# Fitting a nanobody to an acidic and hydrophobic patch

How do you cover hydrophobic side chains when they lie next to carboxylates? Burying the former is favorable, but burying the latter is costly unless they find polar partners. That is the problem posed by this site on the core of bacterial S-adenosylmethionine decarboxylase, and our binder is a nanobody. Every structure and every effect on binding here is a computed estimate, presumably reasonable but never measured.

The target sequence: MATSTYPPETFWGMASAIDIYDCTPEIIRDADAIRRFVVELCDLIEMKRFGKTQVIHFGEDEKVAGFSMTQLIETSLISGHFANLTNTVYLDVFSCKPYPPETVRQFAQHFFGGISSRLNVTYRH

The starting nanobody: QVQLVESGGGLVQPGRSLRLSCAASGYTISKSAMAWYRQAPGKQRELVASILSSGRTGYADSVKGRFTISRDNGKNTVYLQMNSLKPEDTAVYYCNVMAKDYWGQGTQVTVSS

Folding the sequences together gives this model.
């Protein structure tokens, strides 16, 4: 179990769902940019990546086509889907180590050039 | 105890420059992501600039090309160079340790003719 900067009785871990709208098409369709985002996010929230970042394009159903990404981190994971049709990024950041979810939302929105975003945080117990 | 102390704010005319400083004590910033945020009256606090432990920087679109974040690890200090200031840059500017959610008290920047 990671040592938390929050009081232990508040939560075991946290998960942030971040939806980023009207992103820059060239960035969300660039697998190397997505990999760089993961490196930078992990630097920002001080999470250690485990293994390579998986970035796979799915194009069969154009309605939902785009890159999907997963990254294991110690001791949790990050994932996302980068929708081509709508230029929308759907990002999930789960960690047992506390991190600032509003800071992550703003960082991700800036990275992908989004016009607006939504954040939903779930605390795990 | 961790303290972040911002300085260098003030009243300036549009088109001028200011350099903000954030001196950290009780915390070594060299391996942390650091940021400048700002908050104008009646608005939410917004991320303006970030500098990662790797040295990579990021900026809000509204300040890109005009503002530069930098760090001097020897002085345990983060800077924000603000050029070509506009009235819409008027805000309280806050220094932040991103991963630890540590905040300074802020320094006022007012851009007005």
């Amino acid at each position: 179990m990671a040592t938390s900067t929050y009081p232990p009785e508040t939560f075991w871990g946290m998960a942030s769902a971040i939806d980023i709208y009207d992103c820059t098409p060239e960035i969300i369709r660039d697998a190397d940019a997505i990999r760089r985002f993961v490196v930078e996010l992990c630097d920002l929230i001080e999470m250690k990546r485990f293994g390579k970042t998986q970035v796979i394009h799915f194009g069969e159903d154009e309605k939902v086509a785009g890159f999907s990404m997963t990254q294991l981190i110690e001791t949790s994971l990050i994932s996302g889907h980068f929708a081509n049709l709508t230029n929308t990024v759907y990002l999930d950041v789960f960690s047992c180590k506390p991190y600032p979810p509003e800071t992550v939302r703003q960082f991700a929105q800036h990275f992908f050039g989004g016009i607006s975003s939504r954040l939903n945080v779930t605390y795990r117990h | 105890q961790v303290q972040l102390v911002e300085s260098g704010g003030g009243l300036v005319q549009p088109g001028r420059s200011l350099r903000l400083s954030c001196a950290a004590s009780g915390y070594t910033i060299s391996k942390s992501a650091m940021a400048w945020y700002r908050q104008a009256p009646g608005k939410q606090r917004e991320l303006v600039a970030s500098i990662l432990s790797s040295g990579r920087t990021g900026y809000a679109d509204s300040v890109k090309g005009r503002f530069t974040i930098s760090r001097d690890n020897g002085k345990n200090t983060v800077y924000l160079q603000m050029n070509s200031l506009k009235p819409e840059d008027t805000a309280v500017y806050y220094c932040n340790v991103m991963a630890k959610d540590y905040w300074g008290q802020g320094t006022q920047v007012t851009v007005s003719s």

Numbering runs sequentially along each chain, without an antibody scheme. The target presents Glu40, Asp43 and Leu44 on one helix, Glu46 in the loop just beyond, and Thr103, Gln106, Phe107 and His110 on another helix. Each variant carries two replacements in the binder and is compared with the baseline, the best design so far.

## Ser53 to Glu and Asp101 to Tyr

Ser53, in CDR2, hydrogen-bonds to the target's Asp43 through both backbone and side chain, while Asp101, in CDR3, rests against the target's Pro100. With these replacements, the modelled interface deteriorates sharply. No reliable pose emerges. Glutamate beside Asp43 probably brings repulsion, though the bulky tyrosine may contribute.

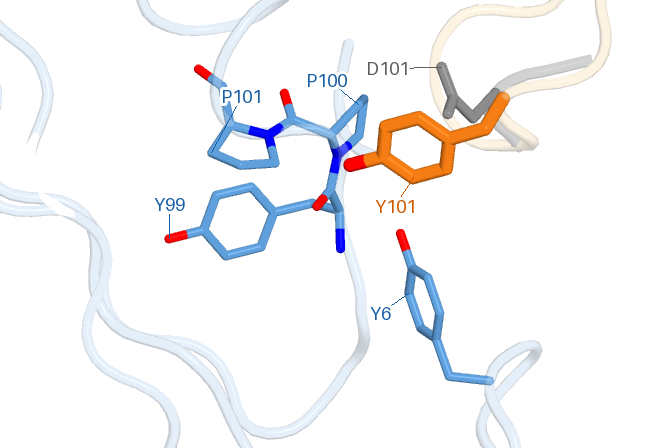
Asp101 to Tyr, overlaid on the baseline pose near target Tyr6 and Pro100, with the old side chain gray, the new one orange and target residues blue. Only one of the repeated predictions is pictured each time, with dashes for its possible hydrogen bonds; the description keeps to bonds found in a majority of the models.

## Lys31 to Asn and Ser54 to Asn

Lys31, in CDR1, only grazes the target's Glu46, and the backbone of Ser54, in CDR2, bonds to its Asp43. This variant is predicted to impair binding severely. Its placement is uncertain. Perhaps the loop needs a small residue at 54, or the lysine's charge helps near so many acids.

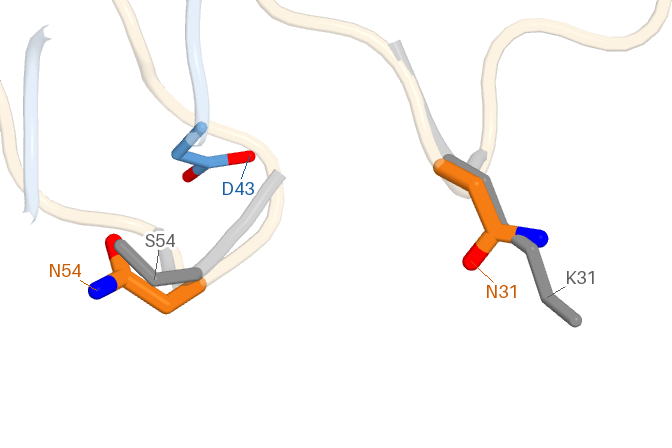
Lys31 to Asn and Ser54 to Asn, with target Asp43.

## Lys31 to His and Ser32 to Asn

Both positions face the target's Glu46, Lys31 loosely and its CDR1 neighbor Ser32 through a hydrogen bond. The modelled interface deteriorates greatly, leaving no dependable pose. Asparagine can donate a hydrogen bond too, but its longer reach may not fit, and histidine gives up most of the positive charge.

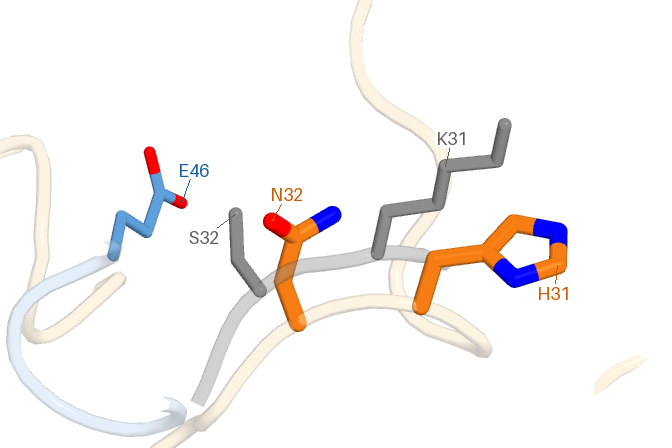
Lys31 to His and Ser32 to Asn, with target Glu46.

## Ser54 to Asp and Gly58 to Asn

Ser54 offers its backbone to the target's Asp43, whereas Gly58, further along CDR2, has no lasting contact. Together the replacements are predicted to impair binding heavily. With no trustworthy pose to inspect, I suspect repulsion between the aspartates, although replacing glycine could also strain the backbone.

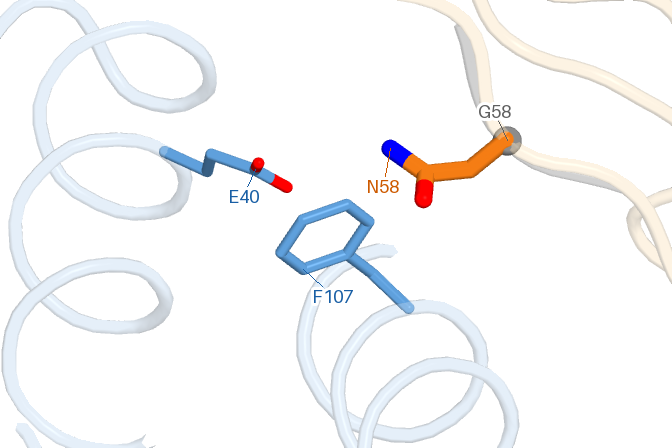
Gly58 to Asn, overlaid on the baseline pose near target Glu40 and Phe107.

## Ser50 to Thr and Ser53 to Arg

Ser50, in CDR2, just brushes the target's Phe107, and Ser53 is bonded to its Asp43. The modelled interface holds about level, so we keep the baseline.

Arg53 retains the backbone bond, forms a salt bridge with Asp43 and lies against Asp43 and Glu46. Thr50 has no steady contact, however, and the binder's Ala33 loses its packing on target Leu44. Gains and losses may cancel. Evidently position 53 can hold a long, positive side chain.

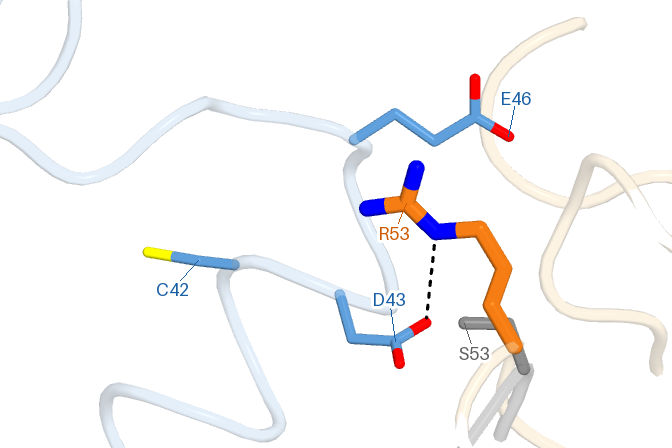
Ser53 to Arg, with target Asp43 and Glu46.

## Tyr27 to Trp and Lys100 to Arg

Tyr27 in CDR1 and Lys100 in CDR3 each make marginal contact with the target's Glu46. The prediction is that binding is badly impaired, and no pose is convincing. Both replacements add bulk while keeping their chemical character, but such faint contacts do not explain the loss.

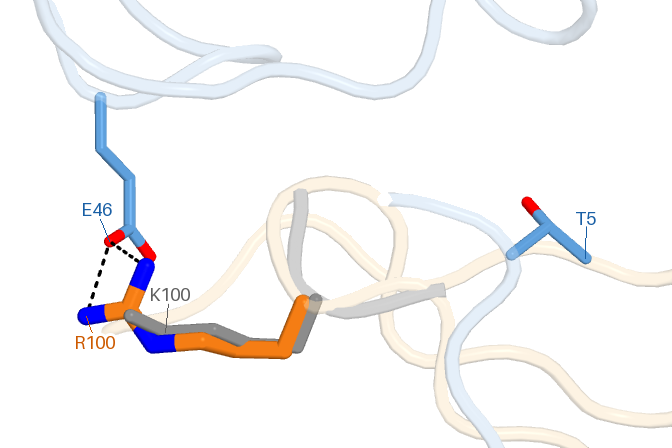
Lys100 to Arg, with target Thr5 and Glu46.

## Leu52 to Lys and Ser53 to Pro

Leu52, in CDR2, nestles against the target's Glu40, Asp43 and Leu44, right beside the bonds from Ser53 to Asp43. Here the modelled interface deteriorates drastically and the pose becomes unreliable. Proline has neither a backbone NH nor a hydroxyl to offer Asp43. Lysine might suit the acids, but probably covers Leu44 poorly.

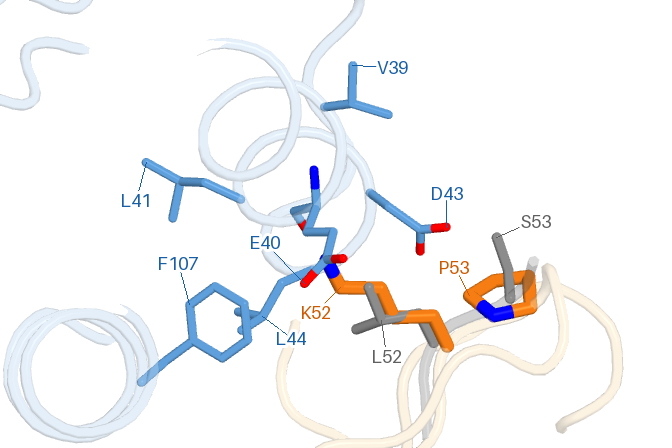
Leu52 to Lys and Ser53 to Pro, overlaid on the baseline pose near target Glu40, Asp43 and Leu44.

## Ala33 to Ile and Ser53 to Thr

Ala33, at the end of CDR1, touches the target's Leu44, while Ser53 holds its Asp43. These replacements are predicted to impair binding greatly. No clear pose survives. Isoleucine may overfill the alanine's space, and threonine, though it keeps a hydroxyl, branches close to the backbone, which arginine does not.

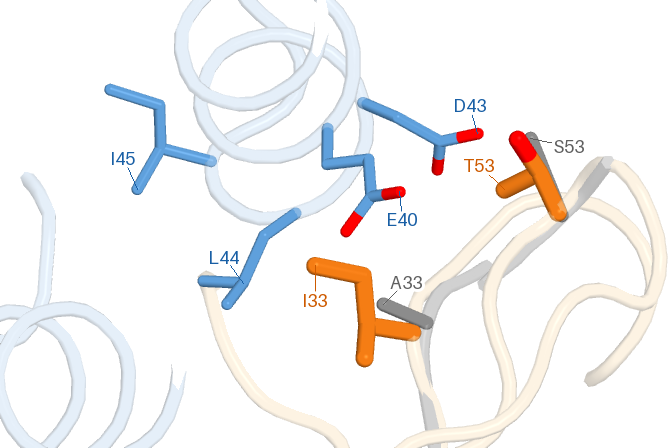
Ala33 to Ile and Ser53 to Thr, overlaid on the baseline pose near target Asp43 and Leu44.

## Ser50 to Tyr and Met98 to Leu

Ser50 hardly reaches the target's Phe107, and Met98, in CDR3, lies against its Leu44 and Thr103. The modelled interface improves, and this variant becomes the baseline.

Tyr50 now packs against Phe107. Leu98 keeps the methionine's partners and adds a backbone hydrogen bond to target Tyr6. The framework also engages the target's N-terminus, with Tyr37 and Trp103 against Thr5 and Arg45 against Thr3. In exchange, the binder's Arg45 loses its backbone bond to Gln106, and its Leu47 leaves Phe107. Aromatic packing and a better-seated CDR3 are both plausible causes, and we cannot separate them.

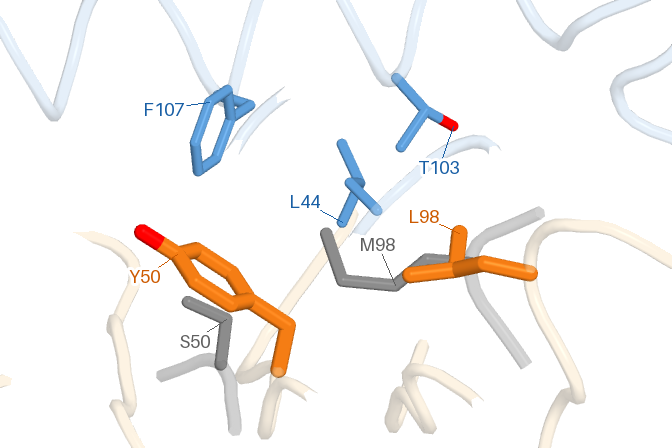
Ser50 to Tyr and Met98 to Leu, with target Leu44, Thr103 and Phe107.

## Ser32 to Asp and Ser54 to Leu

Ser32 bonds to the target's Glu46, and the backbone of Ser54 to its Asp43. Against the new baseline, the modelled interface deteriorates steeply, with no credible pose. Aspartate likely turns a hydrogen bond into a repulsion, while leucine may crowd the loop beside Asp43.

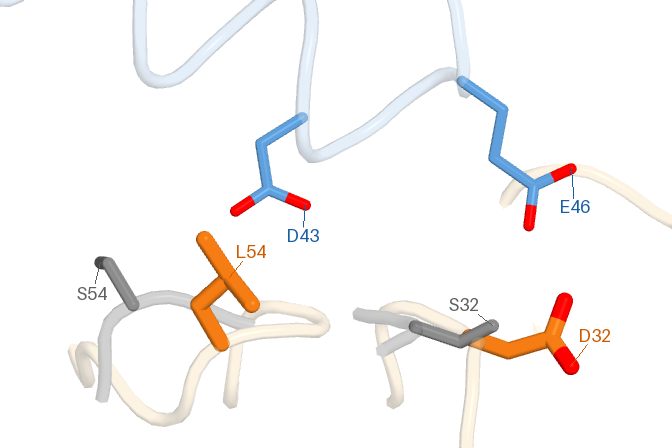
Ser32 to Asp and Ser54 to Leu, with target Asp43 and Glu46.

## Tyr50 to Ile and Ser53 to Pro

Tyr50 leans on the target's Phe107, and Ser53 bonds to its Asp43. This combination is predicted to impair binding severely. The pose is again unresolved. Proline removes the donors at 53, and isoleucine may fall short of Phe107. Since serine and threonine at 50 both allow a pose, proline is my stronger suspect.

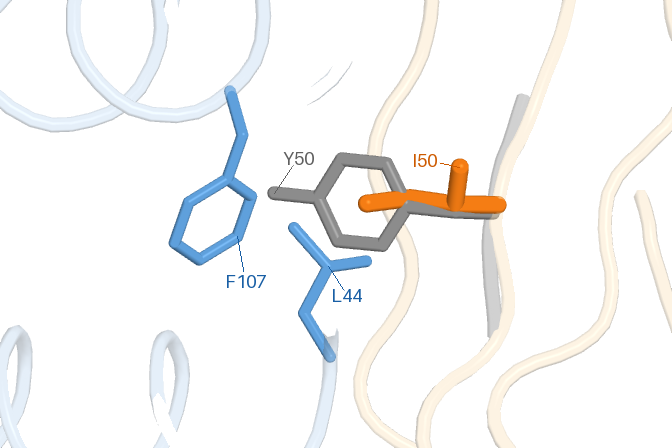
Tyr50 to Ile, with target Leu44 and Phe107.

## Leu52 to Asp and Ser54 to Leu

Leu52 covers the target's Glu40, Asp43 and Leu44, and Ser54 adds its backbone bond to Asp43. A large deterioration of the modelled interface follows, and the binder finds no settled position. Aspartate would put negative charge between two acids and uncover Leu44, although Leu54 may share the blame.

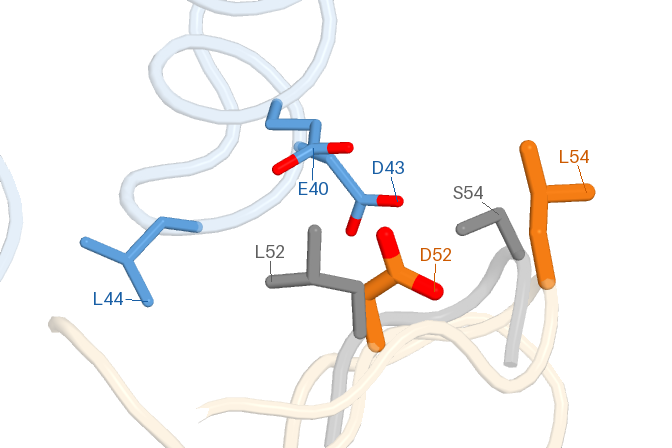
Leu52 to Asp and Ser54 to Leu, overlaid on the baseline pose near target Glu40, Asp43 and Leu44.

## Tyr50 to Arg and Tyr59 to Pro

Tyr50 contacts the target's Phe107, while Tyr59, at the far end of CDR2, skims its His110. Binding is predicted to be strongly impaired, and no pose can be trusted. Arginine brings charge to a hydrophobic spot, and proline could disrupt the strand that carries it.

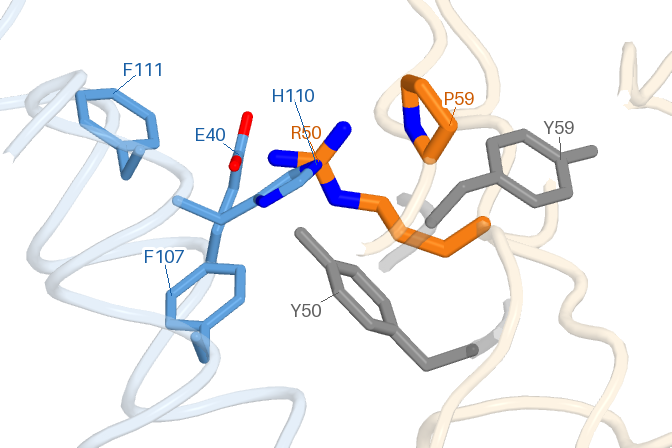
Tyr50 to Arg and Tyr59 to Pro, with target Phe107 and His110.

## Ala99 to Leu and Asp101 to Phe

In the current baseline, Ala99 of CDR3 touches the target's Ile45 and Glu46 and makes a backbone bond to its Tyr6. Asp101 hydrogen-bonds to target Ser4 and rests against Ser4 and Tyr6. The modelled interface deteriorates dramatically, without a reliable pose. Leucine may be too large here, and phenylalanine cannot keep the aspartate's side-chain bond.

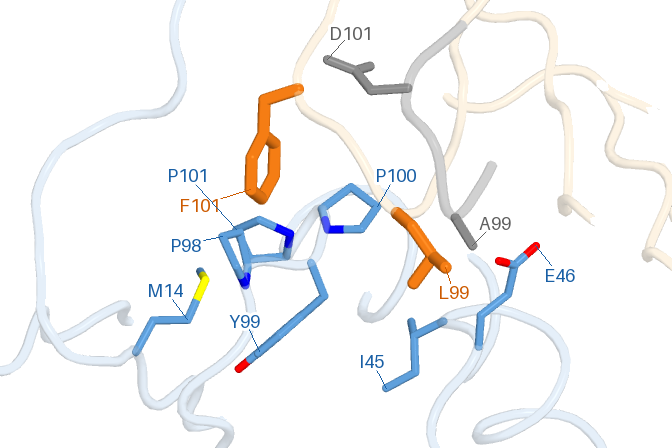
Ala99 to Leu and Asp101 to Phe, with target Ile45, Glu46 and Pro100.

## Tyr59 to Arg and Leu98 to Ile

Tyr59 has only a glancing contact with the target's His110. Leu98 packs against its Leu44 and Thr103, with a backbone bond to its Tyr6. This variant is predicted to improve binding, and we carry both replacements forward.

Arg59 makes a backbone hydrogen bond to His110, and Ile98 preserves the leucine's contacts. The new bond may help, but it does not use the arginine's side chain, and a subtly better fit of isoleucine could matter as well.

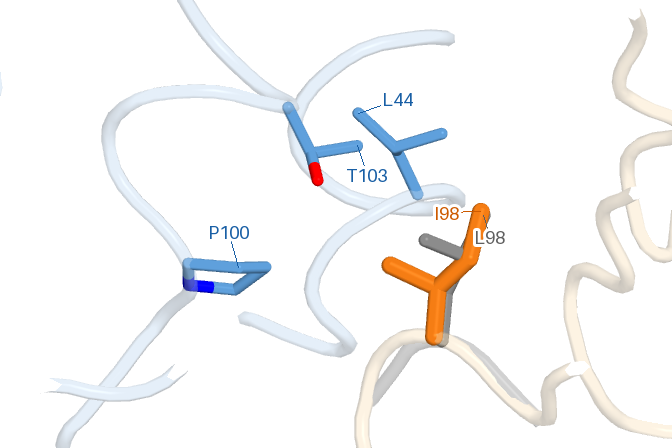
Leu98 to Ile, with target Leu44, Pro100 and Thr103.

## Tyr27 to Ser and Leu52 to Ile

Tyr27 sits at the fringe of the target's Glu46, and Leu52 spans its Glu40, Asp43 and Leu44. The modelled interface deteriorates by a wide margin.

This time we have contacts to read. Ser27 has no steady partner, and Ile52 keeps Glu40 and Leu44 but loses Asp43. The bonds from Ser32 to Glu46 and from Ser54 to Asp43 also vanish. Isoleucine's different branching may displace CDR2, or the small serine may leave CDR1 poorly supported.

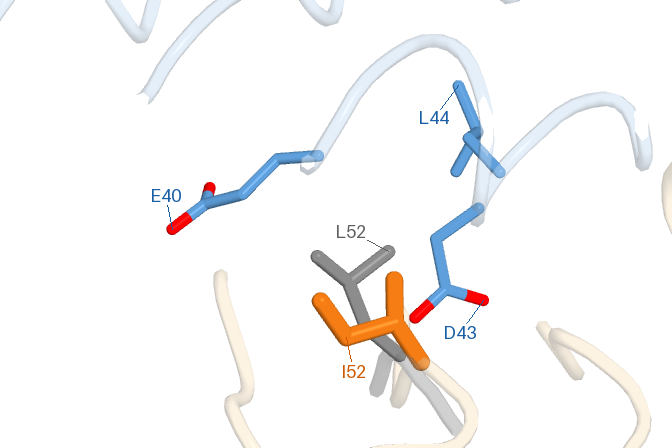
Leu52 to Ile, with target Glu40, Asp43 and Leu44.

## Tyr27 to Met and Arg56 to Ile

Tyr27 scarcely meets the target's Glu46. Arg56, in CDR2, packs and forms a salt bridge with the target's Glu40, but lies near its like-charged Arg36. Predicted binding is essentially unchanged, and the baseline stays.

Met27 makes no regular contact, so that faint touch seems dispensable. Ile56 still packs against Glu40, and shedding the repulsion may offset losing the salt bridge.

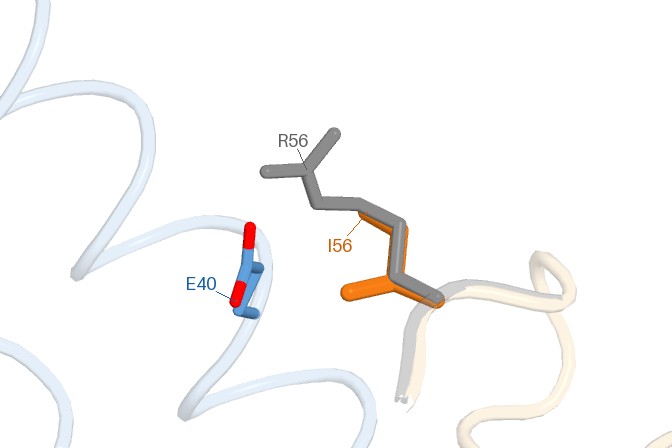
Arg56 to Ile, with target Glu40.

## Ser53 to Thr and Ile98 to Arg

Ser53 bonds to the target's Asp43, while Ile98 covers its Leu44 and Thr103 and bonds through the backbone to its Tyr6. The pair is predicted to impair binding profoundly, and the pose is left undetermined. Arginine would bury a charge where methionine, leucine and isoleucine all fit, though Thr53 is again a possible contributor.

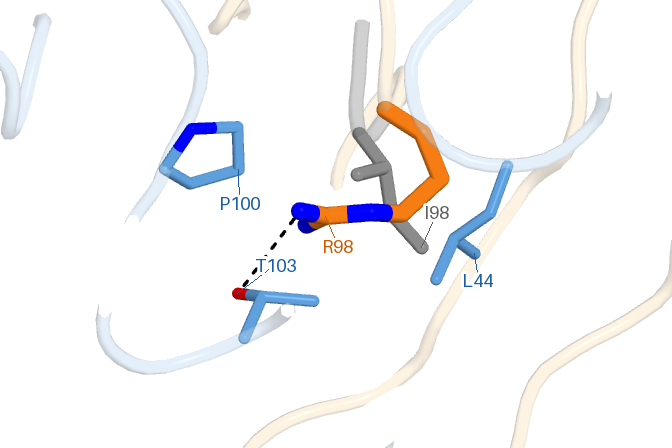
Ile98 to Arg, with target Leu44, Pro100 and Thr103.

## The resulting design

The best design differs from the start by Ser50 to Tyr, Tyr59 to Arg and Met98 to Ile, the last by way of leucine. Its modelled interface is greatly improved and confidently placed.

Its sequence: QVQLVESGGGLVQPGRSLRLSCAASGYTISKSAMAWYRQAPGKQRELVAYILSSGRTGRADSVKGRFTISRDNGKNTVYLQMNSLKPEDTAVYYCNVIAKDYWGQGTQVTVSS

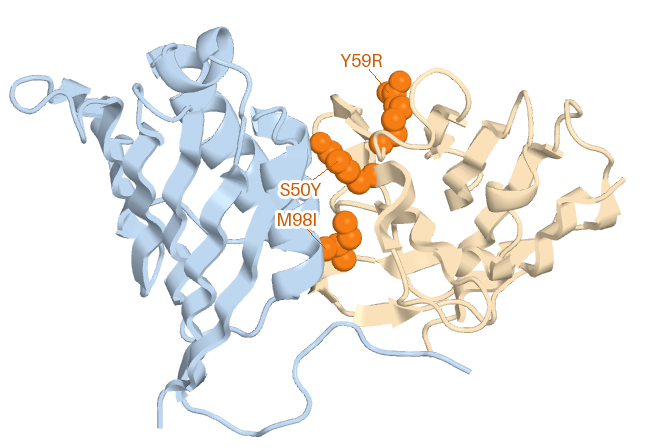
The final complex, with the target pale blue, the binder pale orange and the side chains that differ from the start as orange spheres.

## What this target asks of a binder

Because the replacements come in pairs, these preferences are inferences. At the hydrophobic center, the predictions favor the binder's small Ala33, Leu52 and an aliphatic residue at 98 around target Leu44, with Tyr50 against target Phe107.

For the target's acids, they favor hydrogen-bond donors and positive charge: Ser53 and Ser54 at Asp43, and Ser32 and Lys100 at Glu46, where the lysine forms a salt bridge in the final model. Arginine appears tolerable at 53, and position 56 seems able to do without it.

Around the rim, the binder's Arg59 and Leu47 make backbone bonds to target His110 and Gln106, and its Tyr37 bonds to Thr103. CDR3, including Ala99 and Asp101, joins the framework's Arg45 and Trp103 in holding the target's N-terminus.

The predictions argue against acidic side chains facing the target's carboxylates, proline or threonine at 53, charge at 50, 52 or 98, and added bulk at 33, 54, 99 or 101. They favor close-fitting hydrophobic cover that leaves the neighboring acids their hydrogen bonds.